The starting design is a nanobody modelled against the propanediol dehydratase medium subunit from Veillonella, with all three binding loops resting on a largely hydrophobic patch.

Target sequence: MEVIIAPKPTIMIYHHPNVSVETIQDLLFGIEEEGIPYSLEARAASDDILLMADEASHASALSVGVGCSADTLVLSYKNLPPHQFIYRLRNYKQAKQTMRALGANAARLVKGNPFKTDPGLEVAF

Starting nanobody: QVQLQESGGGLVQAGGSLRLSCAASGTGYLFLQMGWYRQAPGKEREFVATITLVGITDYADSVKGRFTISRDNAKNTVYLQMNSLKPEDTAVYYCAVRATSRSSGDSYADYWGQGTQVTVSS

Backbone model:
């Protein structure tokens, strides 16, 4: 009898194909420091980053999604209204510490823990 | 700022069921975690169950399999379905929420309800 092992639930990150893991590594460090697993998936480039984040949240077994374009990160969760988000960070390449805070906040959303504040994060709630 | 409205307590026979509700309100707040705690006479307040904004639940060992927590994010309301009730479940049940607001430099605050009595008779 074979044992079937289900994949570990993760925060889902959907990113444009031209975004490298190295470019967003501080986002990933932020998630890892909070102890929550993540998955990365390249998706066809789209101008609607808010939709990408929403789609990632629905694909996530943890209901938390990040959309990642060449210059913008968006954090969302599954039950937000369309085009709503929790945090957005524009021009993230110039804001590595803020990118790390965003990653931590994705994990903290899963855990229900208080968010880190950072002046570079656009807050939508 | 944050207001909590609890309901659903009462007297029930052992083996019965009750459903607690707690509606949270407050303009500009995001309710990151909602849950229930209880305090029996002569005992310290104890954790019962929590649910995060994204639906992840946690339960005290003593209630696993009998109690189910859920939330309706459109109404900011948390529910505790209590089945197979025992006299040991007799307590005041407190709704608790962890909320954050965009207007404060503080990333969160905890708010507590006034409590609702649950009495389970043998």
């Amino acid at each position: 009898m074979e044992v079937i092992i289900a994949p570990k639930p993760t925060i889902m990150i959907y990113h444009h194909p031209n975004v490298s893991v190295e470019t967003i590594q501080d986002l990933l460090f932020g998630i890892e420091e909070e102890g929550i697993p993540y998955s990365l998936e390249a998706r066809a480039a789209s101008d609607d980053i808010l939709l990408m984040a929403d789609e990632a949240s629905h694909a996530s077994a943890l209901s938390v999604g990040v959309g990642c374009s060449a210059d913008t990160l968006v954090l969302s969760y599954k039950n937000l209204p369309p085009h709503q988000f929790i945090y957005r960070l524009r021009n993230y390449k110039q804001a590595k510490q803020t990118m790390r805070a965003l990653g931590a906040n994705a994990a903290r959303l899963v855990k229900g823990n208080p968010f880190k504040t950072d002046p570079g994060l656009e807050v939508a709630f | 700022q944050v207001q909590l409205q609890e309901s659903g307590g009462g007297l029930v026979q052992a083996g019965g069921s009750l459903r607690l509700s707690c509606a949270a309100s407050g303009t500009g707040y995001l309710f990151l975690q909602m849950g229930w705690y209880r305090q029996a006479p002569g005992k310290e307040r104890e954790f019962v169950a929590t649910i995060t904004l994204v639906g992840i639940t946690d339960y005290a060992d003593s209630v696993k399999g009998r109690f189910t927590i859920s939330r309706d994010n459109a109404k900011n309301t948390v529910y505790l379905q209590m089945n197979s009730l025992k006299p040991e479940d007799t307590a005041v049940y407190y709704c608790a929420v962890r909320a954050t607001s965009r207007s404060s430099g503080d990333s969160y605050a905890d708010y507590w309800g006034q409590g609702t009595q649950v009495t389970v008779s043998s």

Numbering runs sequentially along each chain, without an antibody scheme. In the nanobody's CDR1 loop, Leu30 and Leu32 meet target Phe115, and Leu30 also reaches target Phe125. In CDR2, Leu53 and Val54 lie against target Tyr77 and Leu109. In CDR3, Arg98 and Tyr108 contact target Pro114, while Arg102 hydrogen-bonds to the backbone of target Phe125.

Every structure and shift in binding here comes from computation, not measurement. Each candidate makes replacements in the template, the best nanobody so far.

## Position 53

What happens on changing leucine 53 to phenylalanine?

Prediction: Computed binding goes down. Leucine fits against target Tyr77 and Leu109, whereas the candidate has no reliable placement. The ring may be too bulky.

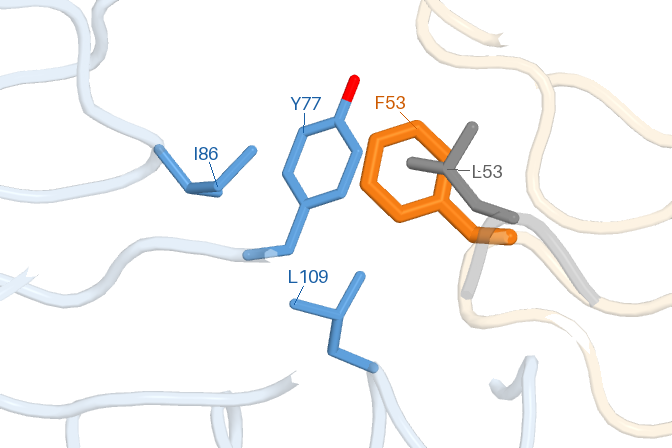
Leucine 53 to phenylalanine near target Tyr77, Ile86 and Leu109, with the old side chain gray, the new one orange and target residues blue. These views use one predicted model apiece and draw its polar contacts as dashes; the text goes by what most predictions agree on, which may be fewer bonds.

## Position 32

How does leucine 32 to methionine fare?

Prediction: The candidate is expected to be a weaker binder. Leucine rests on target Phe115, but the methionine version cannot be placed with confidence, leaving the cause open.

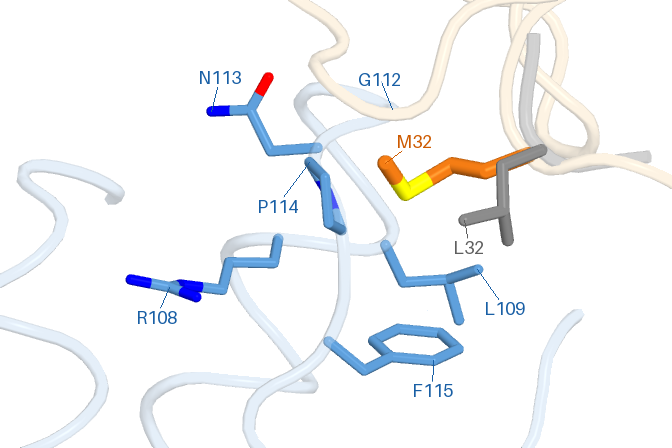
Leucine 32 to methionine, overlaid on the earlier pose, near target Leu109, Gly112 and Phe115.

## Position 33

What does glutamine 33 to leucine do?

Prediction: Computed binding is about level, and the template stays. Glutamine only grazes target Lys111 and Gly112, and leucine grazes just Gly112, so little seems to depend on this side chain.

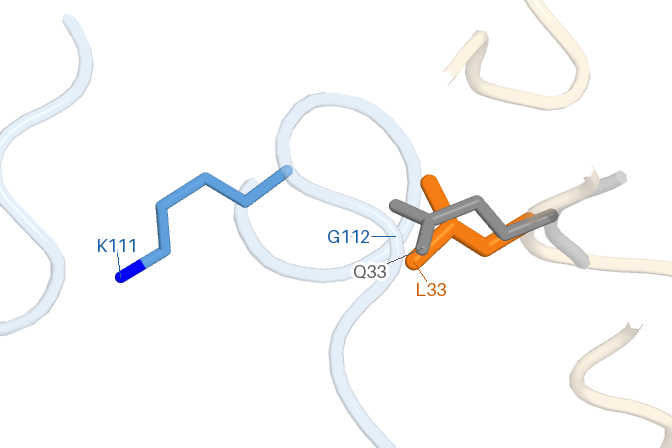
Glutamine 33 to leucine beside target Lys111 and Gly112.

## Proline at 33

And glutamine 33 to proline?

Prediction: The predicted affinity is lower, with no dependable pose. Since glutamine hardly engages the target, proline's constraint on the backbone is a plausible cause.

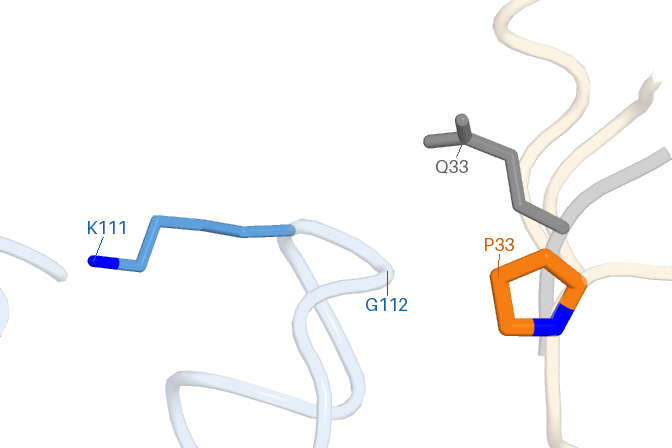
Glutamine 33 to proline beside target Lys111 and Gly112.

## Positions 101 and 105

What comes of pairing serine 101 to glycine with glycine 105 to glutamate?

Prediction: Computed binding goes up, and both replacements enter the template. Position 101, previously without a steady contact, now brushes target Phe125, while position 105 loses its faint touch on target Thr117. Binder Thr100 newly settles against target Phe115, suggesting that the loop adjusts, though neither replacement can be credited alone.

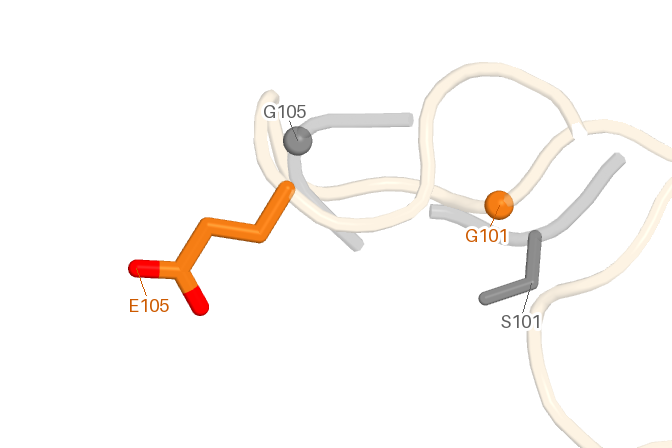
Serine 101 to glycine and glycine 105 to glutamate, with no target residue near enough to draw.

## Positions 29 and 102

How about tyrosine 29 to phenylalanine together with arginine 102 to phenylalanine?

Prediction: The predicted affinity decreases sharply, and the pose becomes uncertain. Tyr29 only skims target Phe125, but Arg102 hydrogen-bonds to that residue's backbone and lies against both it and target Val123. A phenylalanine side chain cannot make that bond, a possible explanation that this pair does not isolate.

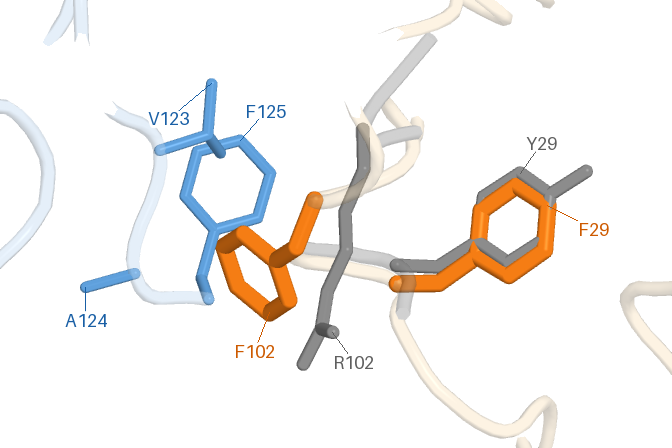
Tyrosine 29 and arginine 102 each to phenylalanine, overlaid on the earlier pose, near target Val123, Ala124 and Phe125.

## Position 32 with Gly101 and Glu105

What does leucine 32 to methionine do in this template?

Prediction: It is expected to give a much weaker binder. Leucine now contacts target Gly112 as well as Phe115. Methionine may disturb that fit, but there is no trustworthy pose to show how.

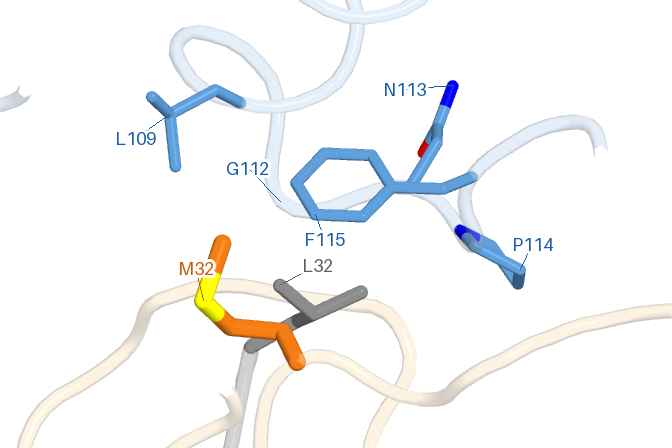
Leucine 32 to methionine near target Leu109 and Gly112 through Phe115.

## Position 108

What follows from tyrosine 108 to aspartate?

Prediction: The predicted affinity increases, and Asp108 is kept. Tyrosine leans on target Pro114, which aspartate scarcely reaches, yet binder Thr100 gains a hydrogen bond to the backbone of target Phe115. Removing the ring may let CDR3 seat itself better.

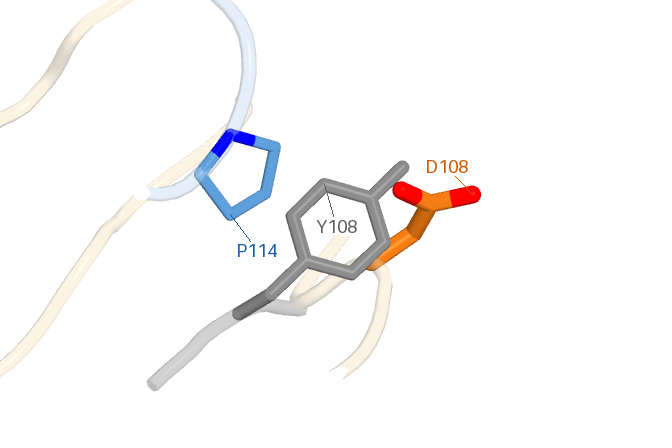
Tyrosine 108 to aspartate beside target Pro114, with the old binder overlaid on the new pose.

## Position 32 with Asp108

With Asp108 in place, how does leucine 32 to methionine fare?

Prediction: Computed binding goes up, and Met32 joins the template. Leucine contacts target Gly112 through Phe115; the longer, flexible methionine trades Pro114 for target Leu109. Elsewhere, binder Leu30 loses target Ile86 and binder Val54 loses target Ser63. Only Asp108 distinguishes this from the previous methionine candidate, so it may create a seating that suits methionine.

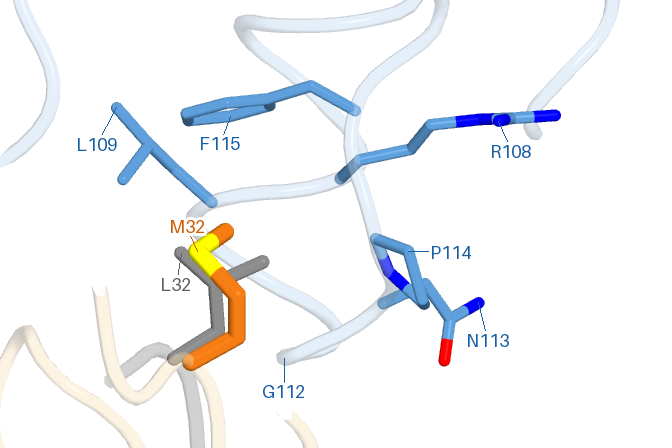
Leucine 32 to methionine among target Arg108, Leu109 and Gly112 through Phe115.

## Position 33 beside Met32

What does glutamine 33 to proline do now?

Prediction: The predicted affinity is far lower. Glutamine now sits against target Gly112, and the proline candidate finds no convincing pose. Proline may distort the backbone next to Met32.

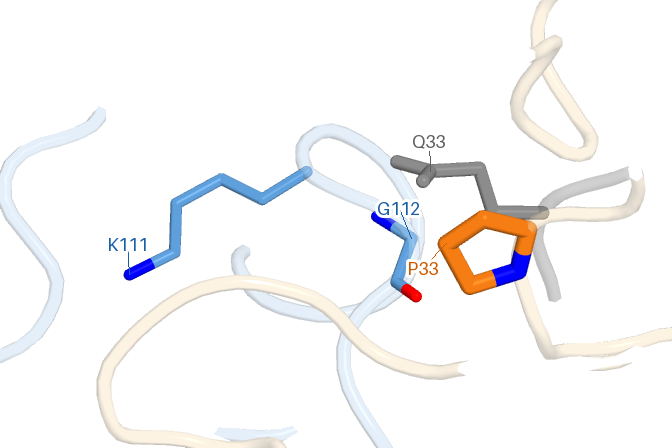
Glutamine 33 to proline near target Lys111 and Gly112.

## Position 100

What is the effect of threonine 100 to serine?

Prediction: Computed binding goes down steeply, with no reliable placement. Threonine nestles against target Pro114 and Phe115 and hydrogen-bonds to the latter's backbone. Serine keeps the hydroxyl but lacks the methyl, which may supply packing and orient that bond.

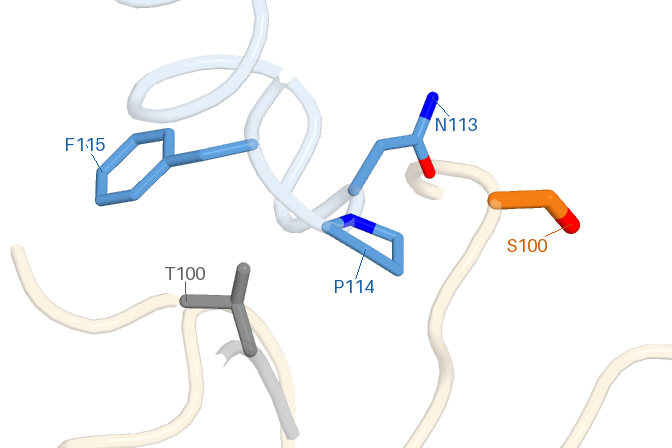
Threonine 100 to serine, overlaid on the earlier pose, near target Asn113, Pro114 and Phe115.

## Tyrosine at 53

How does leucine 53 to tyrosine compare?

Prediction: A much weaker binder is expected. Leucine contacts target Tyr77, while the candidate's pose is unresolved. Together with the phenylalanine result, this suggests that aromatic rings fit poorly here.

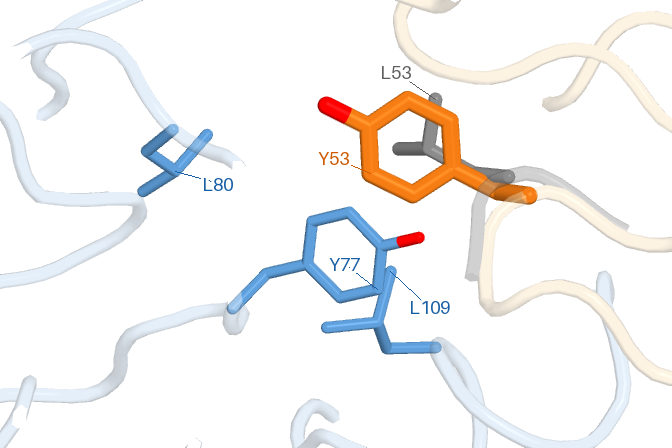
Leucine 53 to tyrosine near target Tyr77, Leu80 and Leu109.

## Position 30

What about leucine 30 to phenylalanine?

Prediction: The predicted affinity decreases greatly. Leucine lies against target Phe115 and Phe125, and no firm pose emerges with the replacement. Another rigid ring may crowd those two.

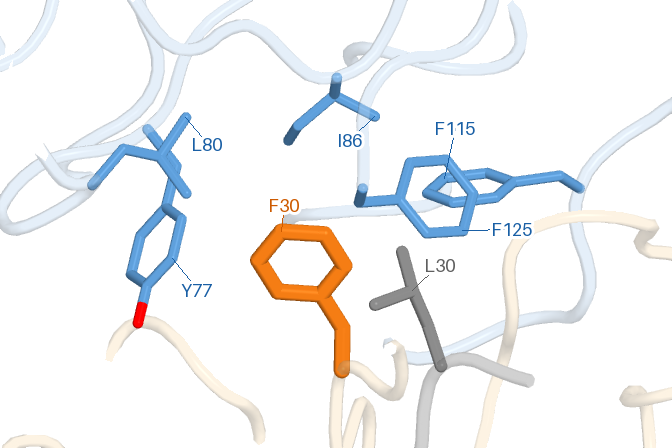
Leucine 30 to phenylalanine near target Ile86, Phe115 and Phe125.

## Isoleucine at 100

Where does threonine 100 to isoleucine lead?

Prediction: Computed binding goes far down, and the placement is uncertain. Isoleucine retains threonine's branching but is larger and has no hydroxyl, so it probably forfeits the hydrogen bond to target Phe115.

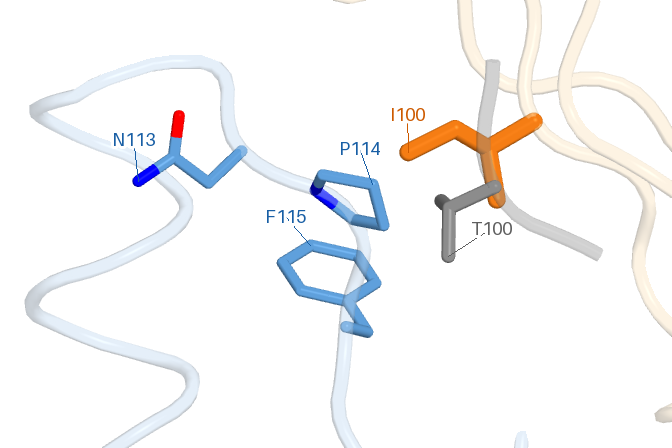
Threonine 100 to isoleucine beside target Asn113, Pro114 and Phe115.

## Alanine at 100

And threonine 100 to alanine?

Prediction: This candidate is expected to be a weaker binder. Alanine still touches target Phe115 but loses the hydrogen bond and the contact with target Pro114, although binder Leu30 regains target Ile86. The contacts do not explain why alanine costs less than serine.

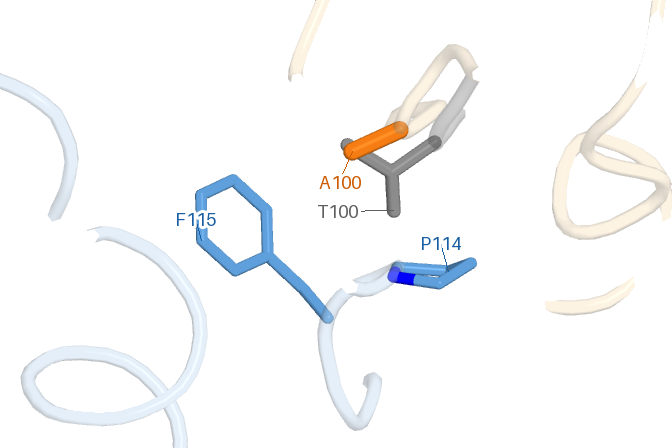
Threonine 100 to alanine beside target Pro114 and Phe115.

## Positions 54 and 103

What happens with valine 54 to leucine plus serine 103 to threonine?

Prediction: The predicted affinity is much lower. Leu54 keeps valine's contact with target Tyr77 and adds target Leu109, position 103 still brushes target Thr117, and binder Gln33 gains a hydrogen bond to the backbone of target Lys111. These contacts leave the decline unexplained, and neither replacement can be singled out.

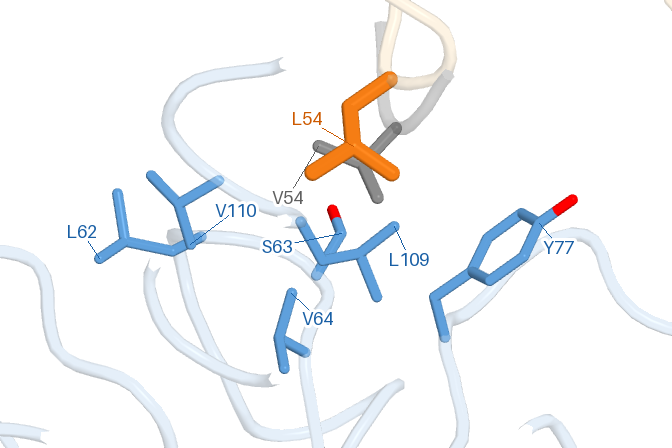
Valine 54 to leucine near target Ser63, Tyr77, Leu109 and Val110.

## Positions 100 and 101

How do threonine 100 to aspartate and glycine 101 to methionine fare together?

Prediction: Computed binding goes down heavily, and the pose shifts. Asp100 hydrogen-bonds to target Tyr77 in place of threonine's hold on Pro114 and Phe115, and Met101 loses glycine's light touch on target Phe125. Binder Met32 and Arg98 lose their interactions with target Asn113, and binder Val54 leaves target Tyr77. The new bond apparently cannot offset this disruption.

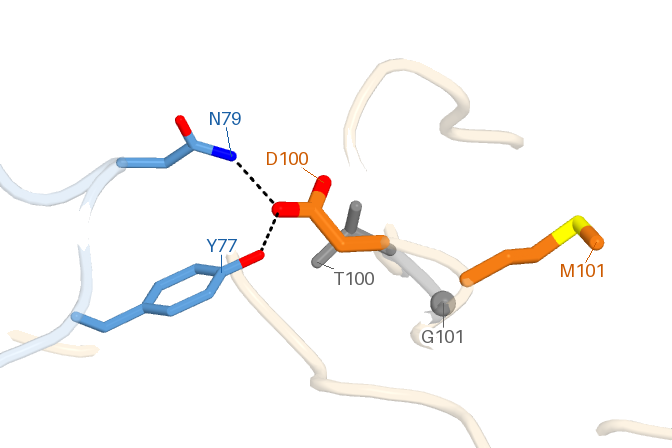
Threonine 100 to aspartate and glycine 101 to methionine near target Tyr77 and Asn79, with the old binder overlaid on the new pose.

## Position 98

What does arginine 98 to phenylalanine do?

Prediction: It comes out far behind in the prediction, without a credible pose. Arginine hydrogen-bonds to target Asn113 and lies along target Pro114. Phenylalanine offers only a nonpolar surface, which probably cannot fill both roles.

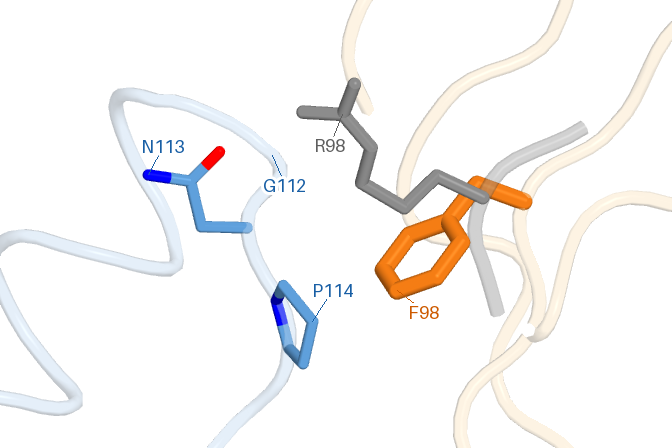
Arginine 98 to phenylalanine near target Gly112, Asn113 and Pro114.

## The resulting design

The best design carries leucine 32 to methionine, serine 101 to glycine, glycine 105 to glutamate and tyrosine 108 to aspartate. Its predicted affinity is far higher than the starting design's, and its interface is modelled with confidence.

Final nanobody: QVQLQESGGGLVQAGGSLRLSCAASGTGYLFMQMGWYRQAPGKEREFVATITLVGITDYADSVKGRFTISRDNAKNTVYLQMNSLKPEDTAVYYCAVRATGRSSEDSDADYWGQGTQVTVSS

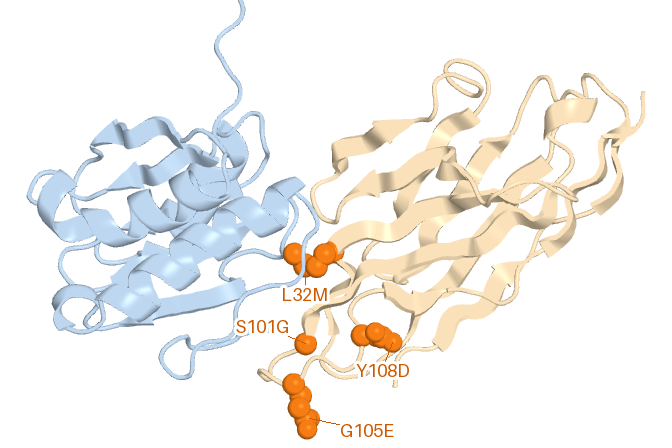
The final complex, with the target pale blue, the binder pale orange and side chains that differ from the start as orange spheres.

## What this target wants

The predictions favor a binder that grips the target loop from Gly112 to Phe115 with both packing and hydrogen bonds. Binder Thr100 does both and outperforms every replacement tried. Binder Arg98 plays a similar double role at target Asn113 and Pro114, as does binder Arg102 at target Phe125.

Around these, they favor nonaromatic hydrophobic side chains on the binder: Leu30 against target Phe115 and Phe125, Leu53 and Val54 against target Tyr77, and Ile56 against target Val110. In CDR3 they prefer aspartate to tyrosine at 108, and Gly101 with Glu105 as a pair. Met32 is favored only once Asp108 is present, so a replacement's value can depend on its template.

The predictions argue against aromatic rings at binder positions 30, 53 and 98, against proline at 33, and against assuming that added contacts mean stronger binding.